# Side-chain swaps in an antibody Fv against ribosomal protein L35Ae

The target was 50S ribosomal protein L35Ae from unclassified Candidatus Bathyarchaeota.

Target sequence: MEAVFIGYRRGPKTQNPREVLIRVRGNPGALIGRKVYWVDPKGRRSVGVIVAKHGCGDVWRARFKRPPPPQLIGSMLQIA

Starting Fv, numbered sequentially along each chain: VH: QVQLVQSGAEVKKPGSSVKVSCKVSGGSFTYDFYNWVRQAPGQGLEWMGRILPLFGVTNYAQKFQGRVTITADESTSTAYMELSSLRSEDTAVYYCARELFLGILDIWGQGTMVTVSS VL: DIQMTQSPSSLSASVGDRVTITCQASQDLKKYLNWYQHKPGKAPNLLISDASNLQTGVPSRFSGSGSGTHFTFTISSLQPEDIATYYCQHGLGGKVFTFGQGTKLEIK

Here is the predicted structure of the unmutated complex.
Amino acid sequence: MEAVFIGYRRGPKTQNPREVLIRVRGNPGALIGRKVYWVDPKGRRSVGVIVAKHGCGDVWRARFKRPPPPQLIGSMLQIA
Amino acid sequence: QVQLVQSGAEVKKPGSSVKVSCKVSGGSFTYDFYNWVRQAPGQGLEWMGRILPLFGVTNYAQKFQGRVTITADESTSTAYMELSSLRSEDTAVYYCARELFLGILDIWGQGTMVTVSS
Amino acid sequence: DIQMTQSPSSLSASVGDRVTITCQASQDLKKYLNWYQHKPGKAPNLLISDASNLQTGVPSRFSGSGSGTHFTFTISSLQPEDIATYYCQHGLGGKVFTFGQGTKLEIK
Repeated sequence: MEAVFIGYRRGPKTQNPREVLIRVRGNPGALIGRKVYWVDPKGRRSVGVIVAKHGCGDVWRARFKRPPPPQLIGSMLQIA
Repeated sequence: QVQLVQSGAEVKKPGSSVKVSCKVSGGSFTYDFYNWVRQAPGQGLEWMGRILPLFGVTNYAQKFQGRVTITADESTSTAYMELSSLRSEDTAVYYCARELFLGILDIWGQGTMVTVSS
Repeated sequence: DIQMTQSPSSLSASVGDRVTITCQASQDLKKYLNWYQHKPGKAPNLLISDASNLQTGVPSRFSGSGSGTHFTFTISSLQPEDIATYYCQHGLGGKVFTFGQGTKLEIK
């Protein structure tokens, strides 16, 4: 299952750098708790968890200890 | 459903600039990428670039780097493409398209004819 | 940059014929290749995403297959309304996208 990394979540005053916004192909009904990951240039996986739906559309929030860098905005992430 | 409505045809002189608009209705504007694609007469489709309105993140085809500027106005749900230093070779129909997923362009505007002539 | 080459560049066929168009890429695209139909006077229309996924409302006579560097687009039984130019387009990398040069399809 595929997602697109679209940016970082913003709070009322600051960005939350450990939560990212993803768009998920289709309209899956239940994604909270699913794992999502990206791979760095050294081939290491960084794993996050989908924690909530973001707004009314098909945008979701995922929390990472090591989020994808800004250069990966618009790139694919994998949902396990 | 989502619709993309573009600004009307334009006639421009060489060396000038053109700014084409693409108004999005019926969906979420902020979280989708919007792409610009053109077709010159007798030619194929040519990808120019895209924008994500959320942070104004843009990517441009190398051919247009330095001449194209893609912007978005969240308050009006409108994307813009500006092409500067126009030449006759820039005569084309310019399309905006919504990116569903990683280059998948599922919804298109009606196109805007731009004619560059002296 | 990824180069995309369609074959043939143009094609004439009769109503009812099976039509096949190929797309070759200079790099491994995995499955991330899309097919569009572009009729004169209209906007391009997405037919197939990710090599083989038929879009909603697209007739079942259209199909796609392939992965890696070689992809095939097929119309199983050509109809008069299928006169158009067809384009492949890659989505690999997620930031820069390239169209093939197009295949113009005409009815004999």

All structures and outcomes here were computed, and none was confirmed by experiment.

## Mutant 1: heavy L102I

Heavy Leu102, in CDR-H3, rested against target Val4 and Met76. Against the baseline, the starting Fv, L102I lost on predicted affinity. The mutant had no reliable modelled pose, so contacts could not explain the loss.

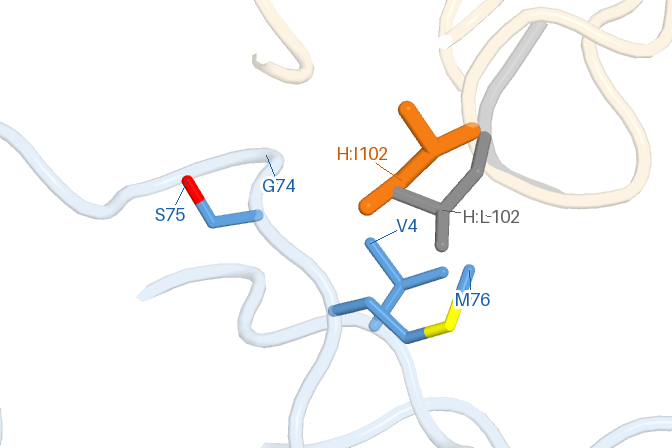
Heavy L102I near target Val4 and Met76, with the old side chain gray, the new one orange and target residues blue. These views use one predicted model apiece and draw its polar contacts as dashes; only those that persist from model to model count as bonds in the text.

## Mutant 2: heavy F55E and light G94Q

Heavy Phe55, in CDR-H2, lay against target Gly7 and Arg10, while light Gly94, in CDR-L3, grazed Gly74. The mutant was the stronger predicted binder and became the baseline.

Heavy Glu55 touched target Gly7 and Ile73 and hydrogen-bonded to the Tyr8 backbone, and heavy Leu54 gained a backbone hydrogen bond to Arg10. Light Gln94 made no steady contact. The added polar bonds may have helped, but neither swap was tested alone.

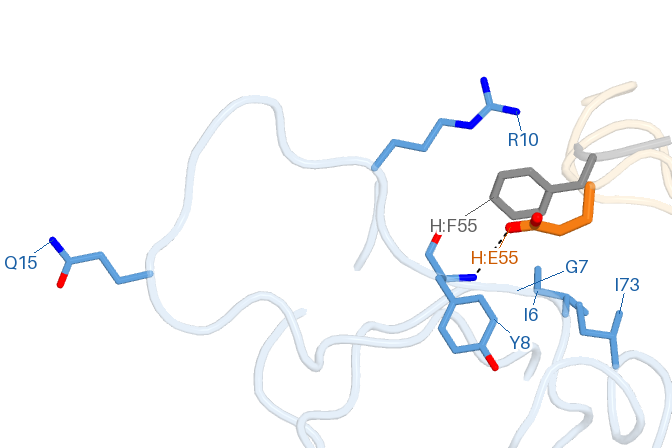
Heavy F55E near target Gly7, Tyr8, Arg10 and Ile73.

## Mutant 3: heavy L54Y

Besides its backbone bond to target Arg10, heavy Leu54 touched Ile6. Predicted binding improved with L54Y, which was carried forward.

Heavy Tyr54 spread over target Ile6, Gly7, Arg10 and Leu21, adding hydrogen bonds to the Tyr8 and Arg10 backbones. A ring with a hydroxyl plausibly suited this mix of greasy side chains and exposed main chain.

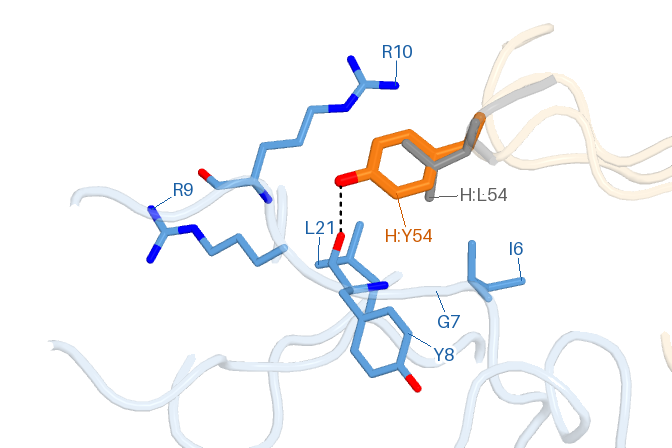
Heavy L54Y near target Ile6, Tyr8, Arg10 and Leu21.

## Mutant 4: heavy L102I

Heavy Leu102 still sat against target Val4 and Met76. On this baseline, L102I left expected affinity about the same and was not kept. Isoleucine reached the same partners, suggesting that this hydrophobic patch could accept either shape in the updated interface.

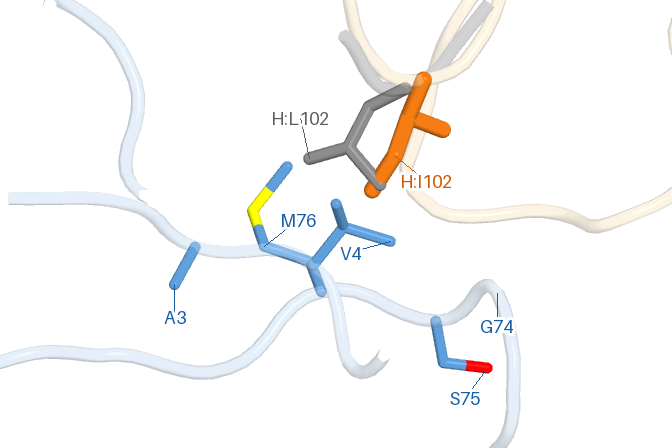
Heavy L102I beside target Val4 and Met76.

## Mutant 5: light D50P

Light Asp50, in CDR-L2, formed a salt bridge with target Arg25. Computed affinity for D50P roughly matched the baseline, which stayed. Proline made no steady contact, so the bridge was apparently dispensable.

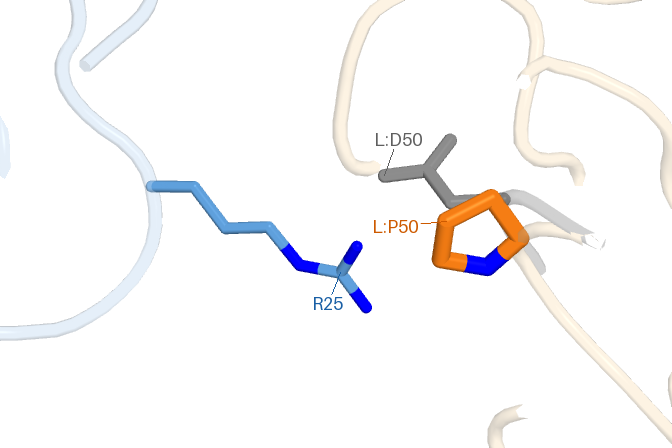
Light D50P near target Arg25.

## Mutant 6: heavy Y31R/L102W

Heavy Tyr31, in CDR-H1, touched target His54 and Val59, hydrogen-bonding to His54 and, through backbone, to Arg23. Heavy Leu102 covered Val4 and Met76. The mutant tied on predicted affinity and was set aside.

Heavy Arg31 bonded to the target's Ile6 and Tyr8 backbones but put its positive charge near Arg10. Heavy Trp102 added target Ser75, while heavy Tyr54 and Glu55 lost some contacts. Gains and losses may have cancelled.

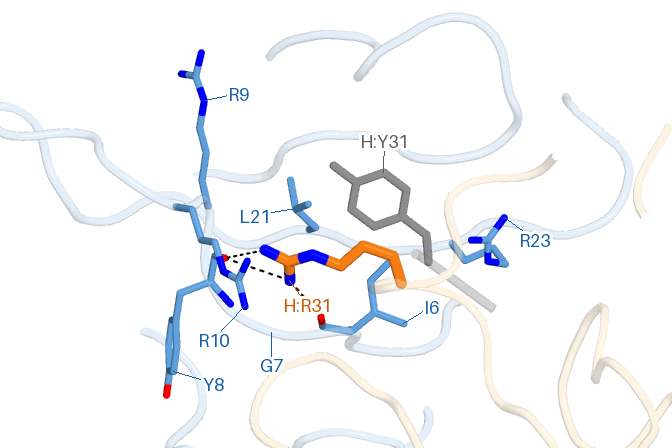
Heavy Y31R near target Ile6, Tyr8, Arg10 and Arg23.

## Mutant 7: heavy F101Q and light D50W

Heavy Phe101, in CDR-H3, covered target Glu2, Ala3, Val4 and Arg25, and light Asp50 paired with Arg25. The mutant was the weaker predicted binder and was dropped.

Heavy Gln101 kept only target Arg25. Light Trp50 touched Glu2, against which light Tyr32 stopped packing. Since D50P was tolerated, losing the phenyl ring was the likelier cause, though the bulky tryptophan could have contributed.

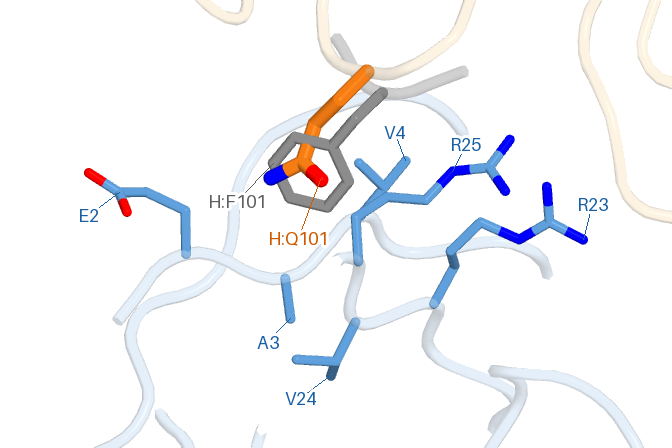
Heavy F101Q near target Glu2, Ala3, Val4 and Arg25.

## Mutant 8: heavy D32Y

Heavy Asp32, in CDR-H1, formed a salt bridge with target Arg23. Predicted binding improved greatly with D32Y, making it the baseline.

Heavy Tyr32 lay against target Arg23 and hydrogen-bonded to Asp58. The backbone bond to Arg23 passed from heavy Tyr31 to heavy Leu100. Aromatic rings pair well with arginine, and covering it while reaching Asp58 probably outweighed the salt bridge.

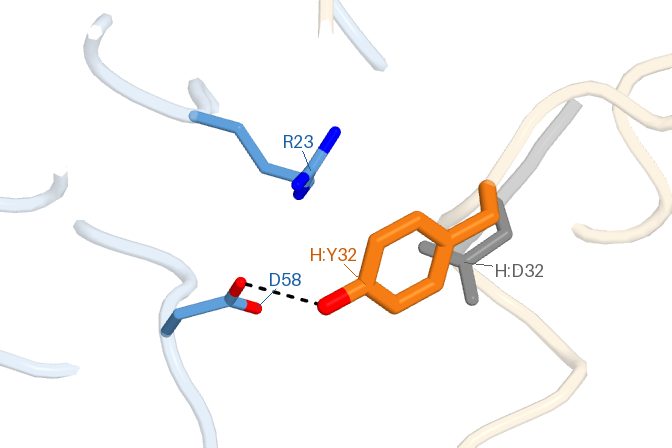
Heavy D32Y near target Arg23 and Asp58.

## Mutant 9: heavy Y54V

Heavy Tyr54 spanned target Ile6, Gly7, Arg10 and Leu21, with hydrogen bonds to the main chain. Y54V hardly altered expected affinity and was not adopted.

Valine only brushed target Ile6, which heavy Tyr31 now touched. The contacts did not explain the tie well, but tyrosine's earlier advantage may have depended on its surroundings.

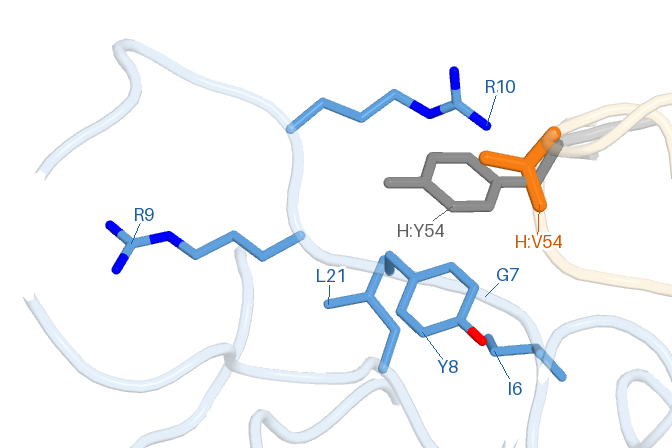
Heavy Y54V near target Ile6, Gly7, Arg10 and Leu21.

## Mutant 10: heavy Y31I/Y32S

Heavy Tyr31 touched target Leu21 and Val59 and bonded to His54, while heavy Tyr32 engaged Arg23 and Asp58. Computed affinity fell far below the baseline, which stayed.

Heavy Ile31 touched target Ile6 and made a backbone bond to Arg23, while heavy Leu100 lost its own. Heavy Ser32 scarcely reached Arg23. Given mutant 8, losing the ring at heavy 32 probably mattered, though neither swap was isolated.

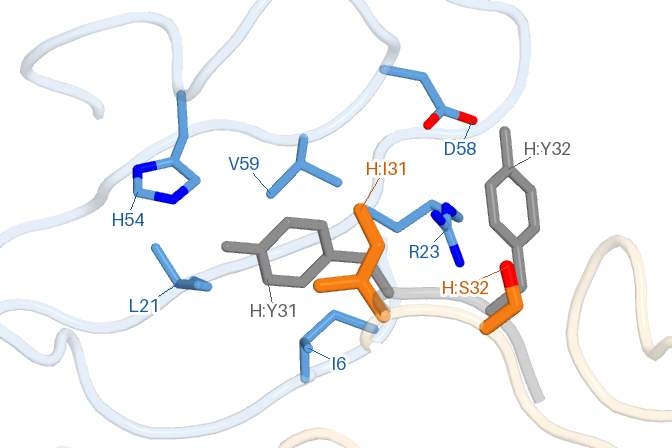
Heavy Y31I/Y32S near target Leu21, Arg23, His54 and Asp58.

## Mutant 11: light K31Y

Light Lys31, in CDR-L1, had no steady contact in the baseline. K31Y tied on predicted affinity and was not kept. Tyrosine hydrogen-bonded to target Glu2, perhaps gaining little over the water it would displace.

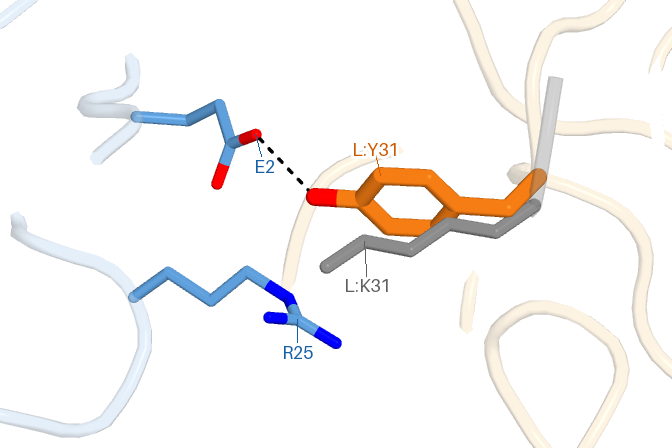
Light K31Y near target Glu2 and Arg25.

## Mutant 12: heavy V57H

Heavy Val57, in CDR-H2, leaned on target Ile73. V57H was predicted to bind neither more nor less tightly, so the baseline held.

Histidine kept that contact. Heavy Glu55 traded target Gly7 and Tyr8 for a salt bridge with Arg10, and heavy Tyr54 lost a backbone bond to Arg10, apparently an even exchange.

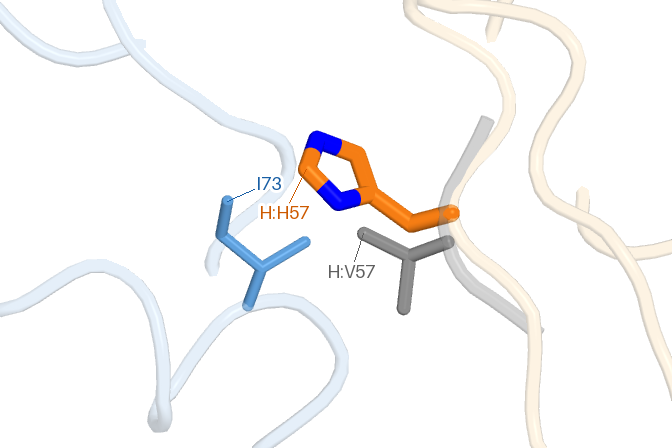
Heavy V57H beside target Ile73.

## Mutant 13: heavy L52I

Heavy Leu52, in CDR-H2, touched target Ile6. Predicted binding was essentially unchanged with L52I, which was set aside. Isoleucine shifted to target Ile73 while heavy Phe33 picked up Val4 and Ile6, probably preserving the hydrophobic coverage.

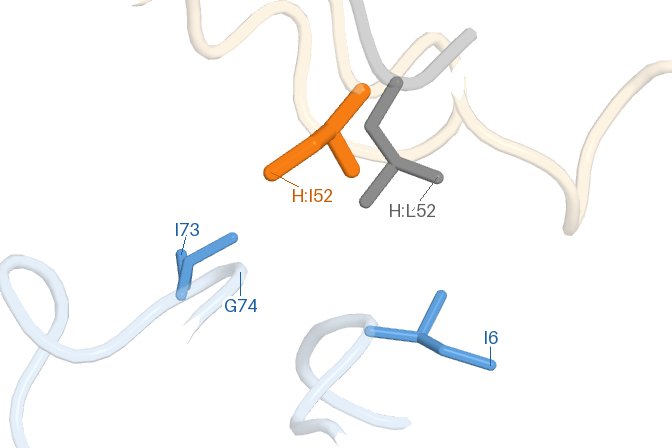
Heavy L52I near target Ile6 and Ile73.

## Mutant 14: light L29I

Light Leu29, in CDR-L1, had no steady target contact. L29I left expected affinity about level and was not adopted. Isoleucine also stayed clear of the target, which likely explained the tie.

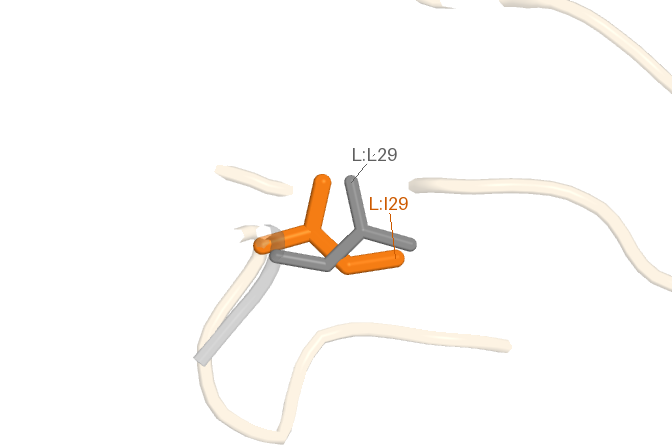
Light L29I, with no target residue close enough to draw.

## Mutant 15: heavy L52I and light K95E

Heavy Leu52 touched target Ile6, and light Lys95, in CDR-L3, hydrogen-bonded to the Gln71 backbone. Computed affinity roughly matched the baseline, which stayed.

Heavy Ile52 moved to target Ile73 again, and light Glu95 made no steady contact. As L52I alone also tied, the lysine's bond seemed to contribute little.

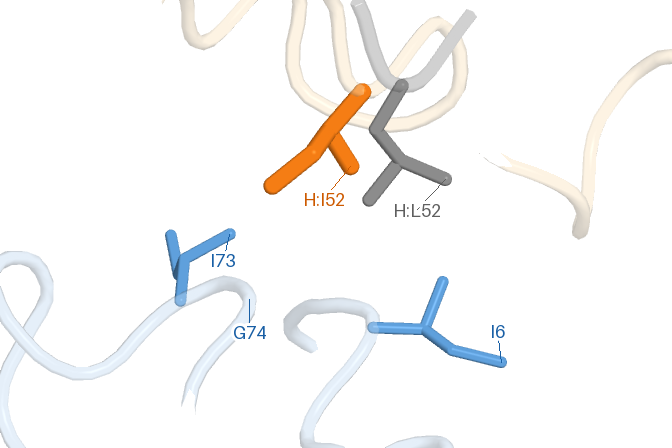
Heavy L52I near target Ile6, Ile73 and Gly74.

## Mutant 16: heavy F101N and light K95H

Heavy Phe101 covered target Glu2, Ala3, Val4, Val24 and Arg25, and light Lys95 bonded to the Gln71 backbone. The mutant lost heavily on predicted affinity and was dropped.

Heavy Asn101 kept only target Arg25, light His95 had no steady partner, and heavy Arg50 lost its bond to the Gly74 backbone. With light Lys95 replaceable in mutant 15, suspicion fell again on a small amide failing to cover the phenyl ring's patch.

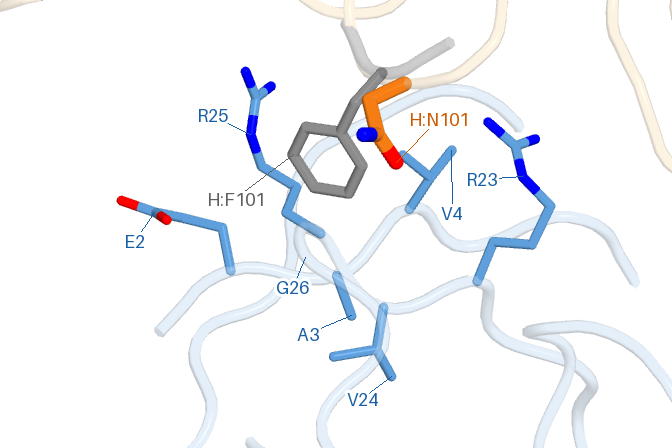
Heavy F101N near target Glu2, Val4, Val24 and Arg25.

## Mutant 17: heavy Y31E/R50S

Heavy Tyr31 engaged target Leu21, His54 and Val59, and heavy Arg50, in CDR-H2, bonded to the Gly74 backbone. The mutant was the weaker predicted binder and was not kept.

Heavy Glu31 touched target Ile6 and Val59, an awkward setting for a carboxylate, and heavy Ser50 made no steady contact. Either could have been costly, despite a new salt bridge from heavy Glu74 to target Arg10.

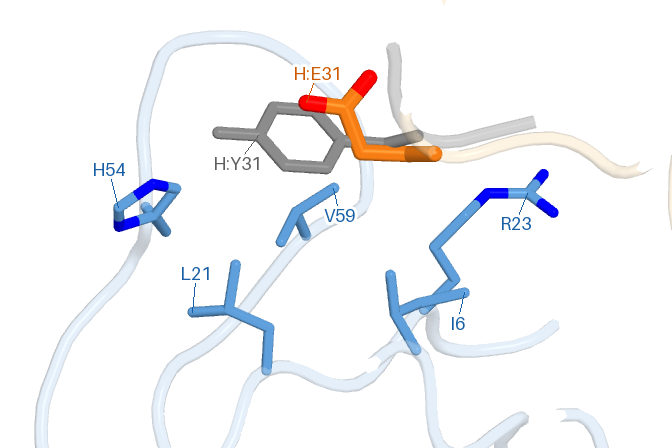
Heavy Y31E near target Ile6, Leu21, His54 and Val59.

## Mutant 18: heavy Y32D/Y54N

Heavy Tyr32 engaged target Arg23 and Asp58, while heavy Tyr54 spanned Ile6, Gly7, Arg10 and Leu21. Predicted binding weakened sharply, and the baseline stood.

Heavy Asp32 restored the salt bridge with target Arg23, but heavy Leu100 lost its backbone bond there. Heavy Asn54 bonded only to the Ile6 backbone. Mutants 8 and 9 pointed to heavy 32 as the likelier culprit, without clearing the asparagine.

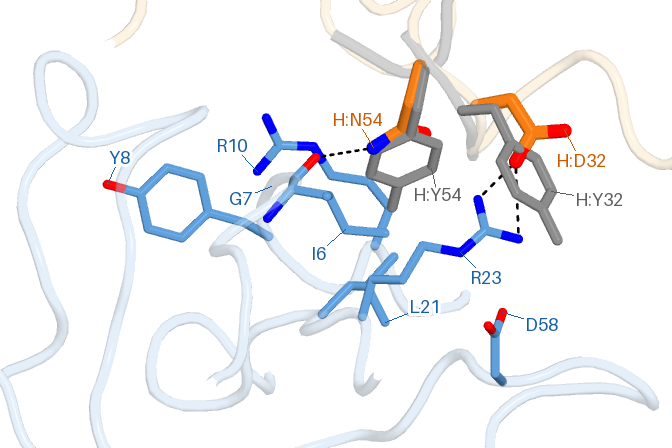
Heavy Y32D/Y54N near target Ile6, Arg10, Arg23 and Asp58.

## The best design and what the target wants

Mutant 8 was best overall, carrying heavy D32Y/L54Y/F55E and light G94Q. It was predicted to bind far better than the start, with a confidently modelled interface.

Final sequence: VH: QVQLVQSGAEVKKPGSSVKVSCKVSGGSFTYYFYNWVRQAPGQGLEWMGRILPYEGVTNYAQKFQGRVTITADESTSTAYMELSSLRSEDTAVYYCARELFLGILDIWGQGTMVTVSS VL: DIQMTQSPSSLSASVGDRVTITCQASQDLKKYLNWYQHKPGKAPNLLISDASNLQTGVPSRFSGSGSGTHFTFTISSLQPEDIATYYCQHGLGQKVFTFGQGTKLEIK

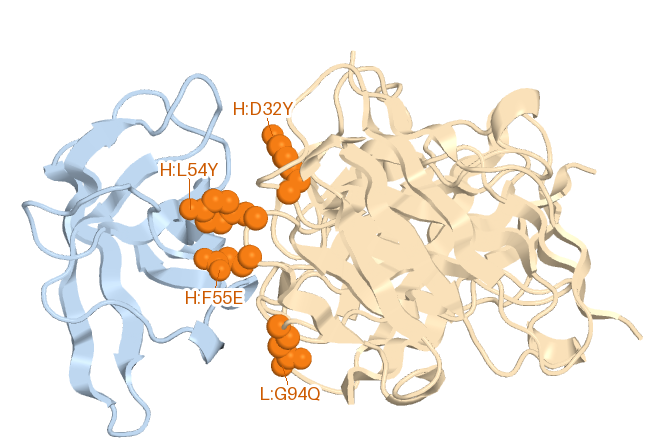
The final complex, with the target pale blue, the binder pale orange and side chains that differ from the start as orange spheres.

Above all, the predictions favored tyrosine at heavy 32, covering target Arg23 and bonding to Asp58. They also appeared to favor phenylalanine at heavy 101, over target Ala3, Val4 and Val24, although it was only replaced in double mutants.

Around those anchors, tyrosine suited heavy 54 near target Ile6 and Arg10, though valine later tied. Glutamate at heavy 55, beside the target's Tyr8 backbone, helped or was at least tolerated. Hydrophobic side chains fitted heavy 52 and 102, facing target Ile6 and Val4/Met76 respectively. Heavy 57 and light 29, 31, 50 and 95 offered some latitude.

The predictions argued against small polar residues at heavy 32 or 101, and against replacing heavy Tyr31 and Arg50 together. Aromatic coverage of the target's strands seemed to count for more than salt bridges to its arginines.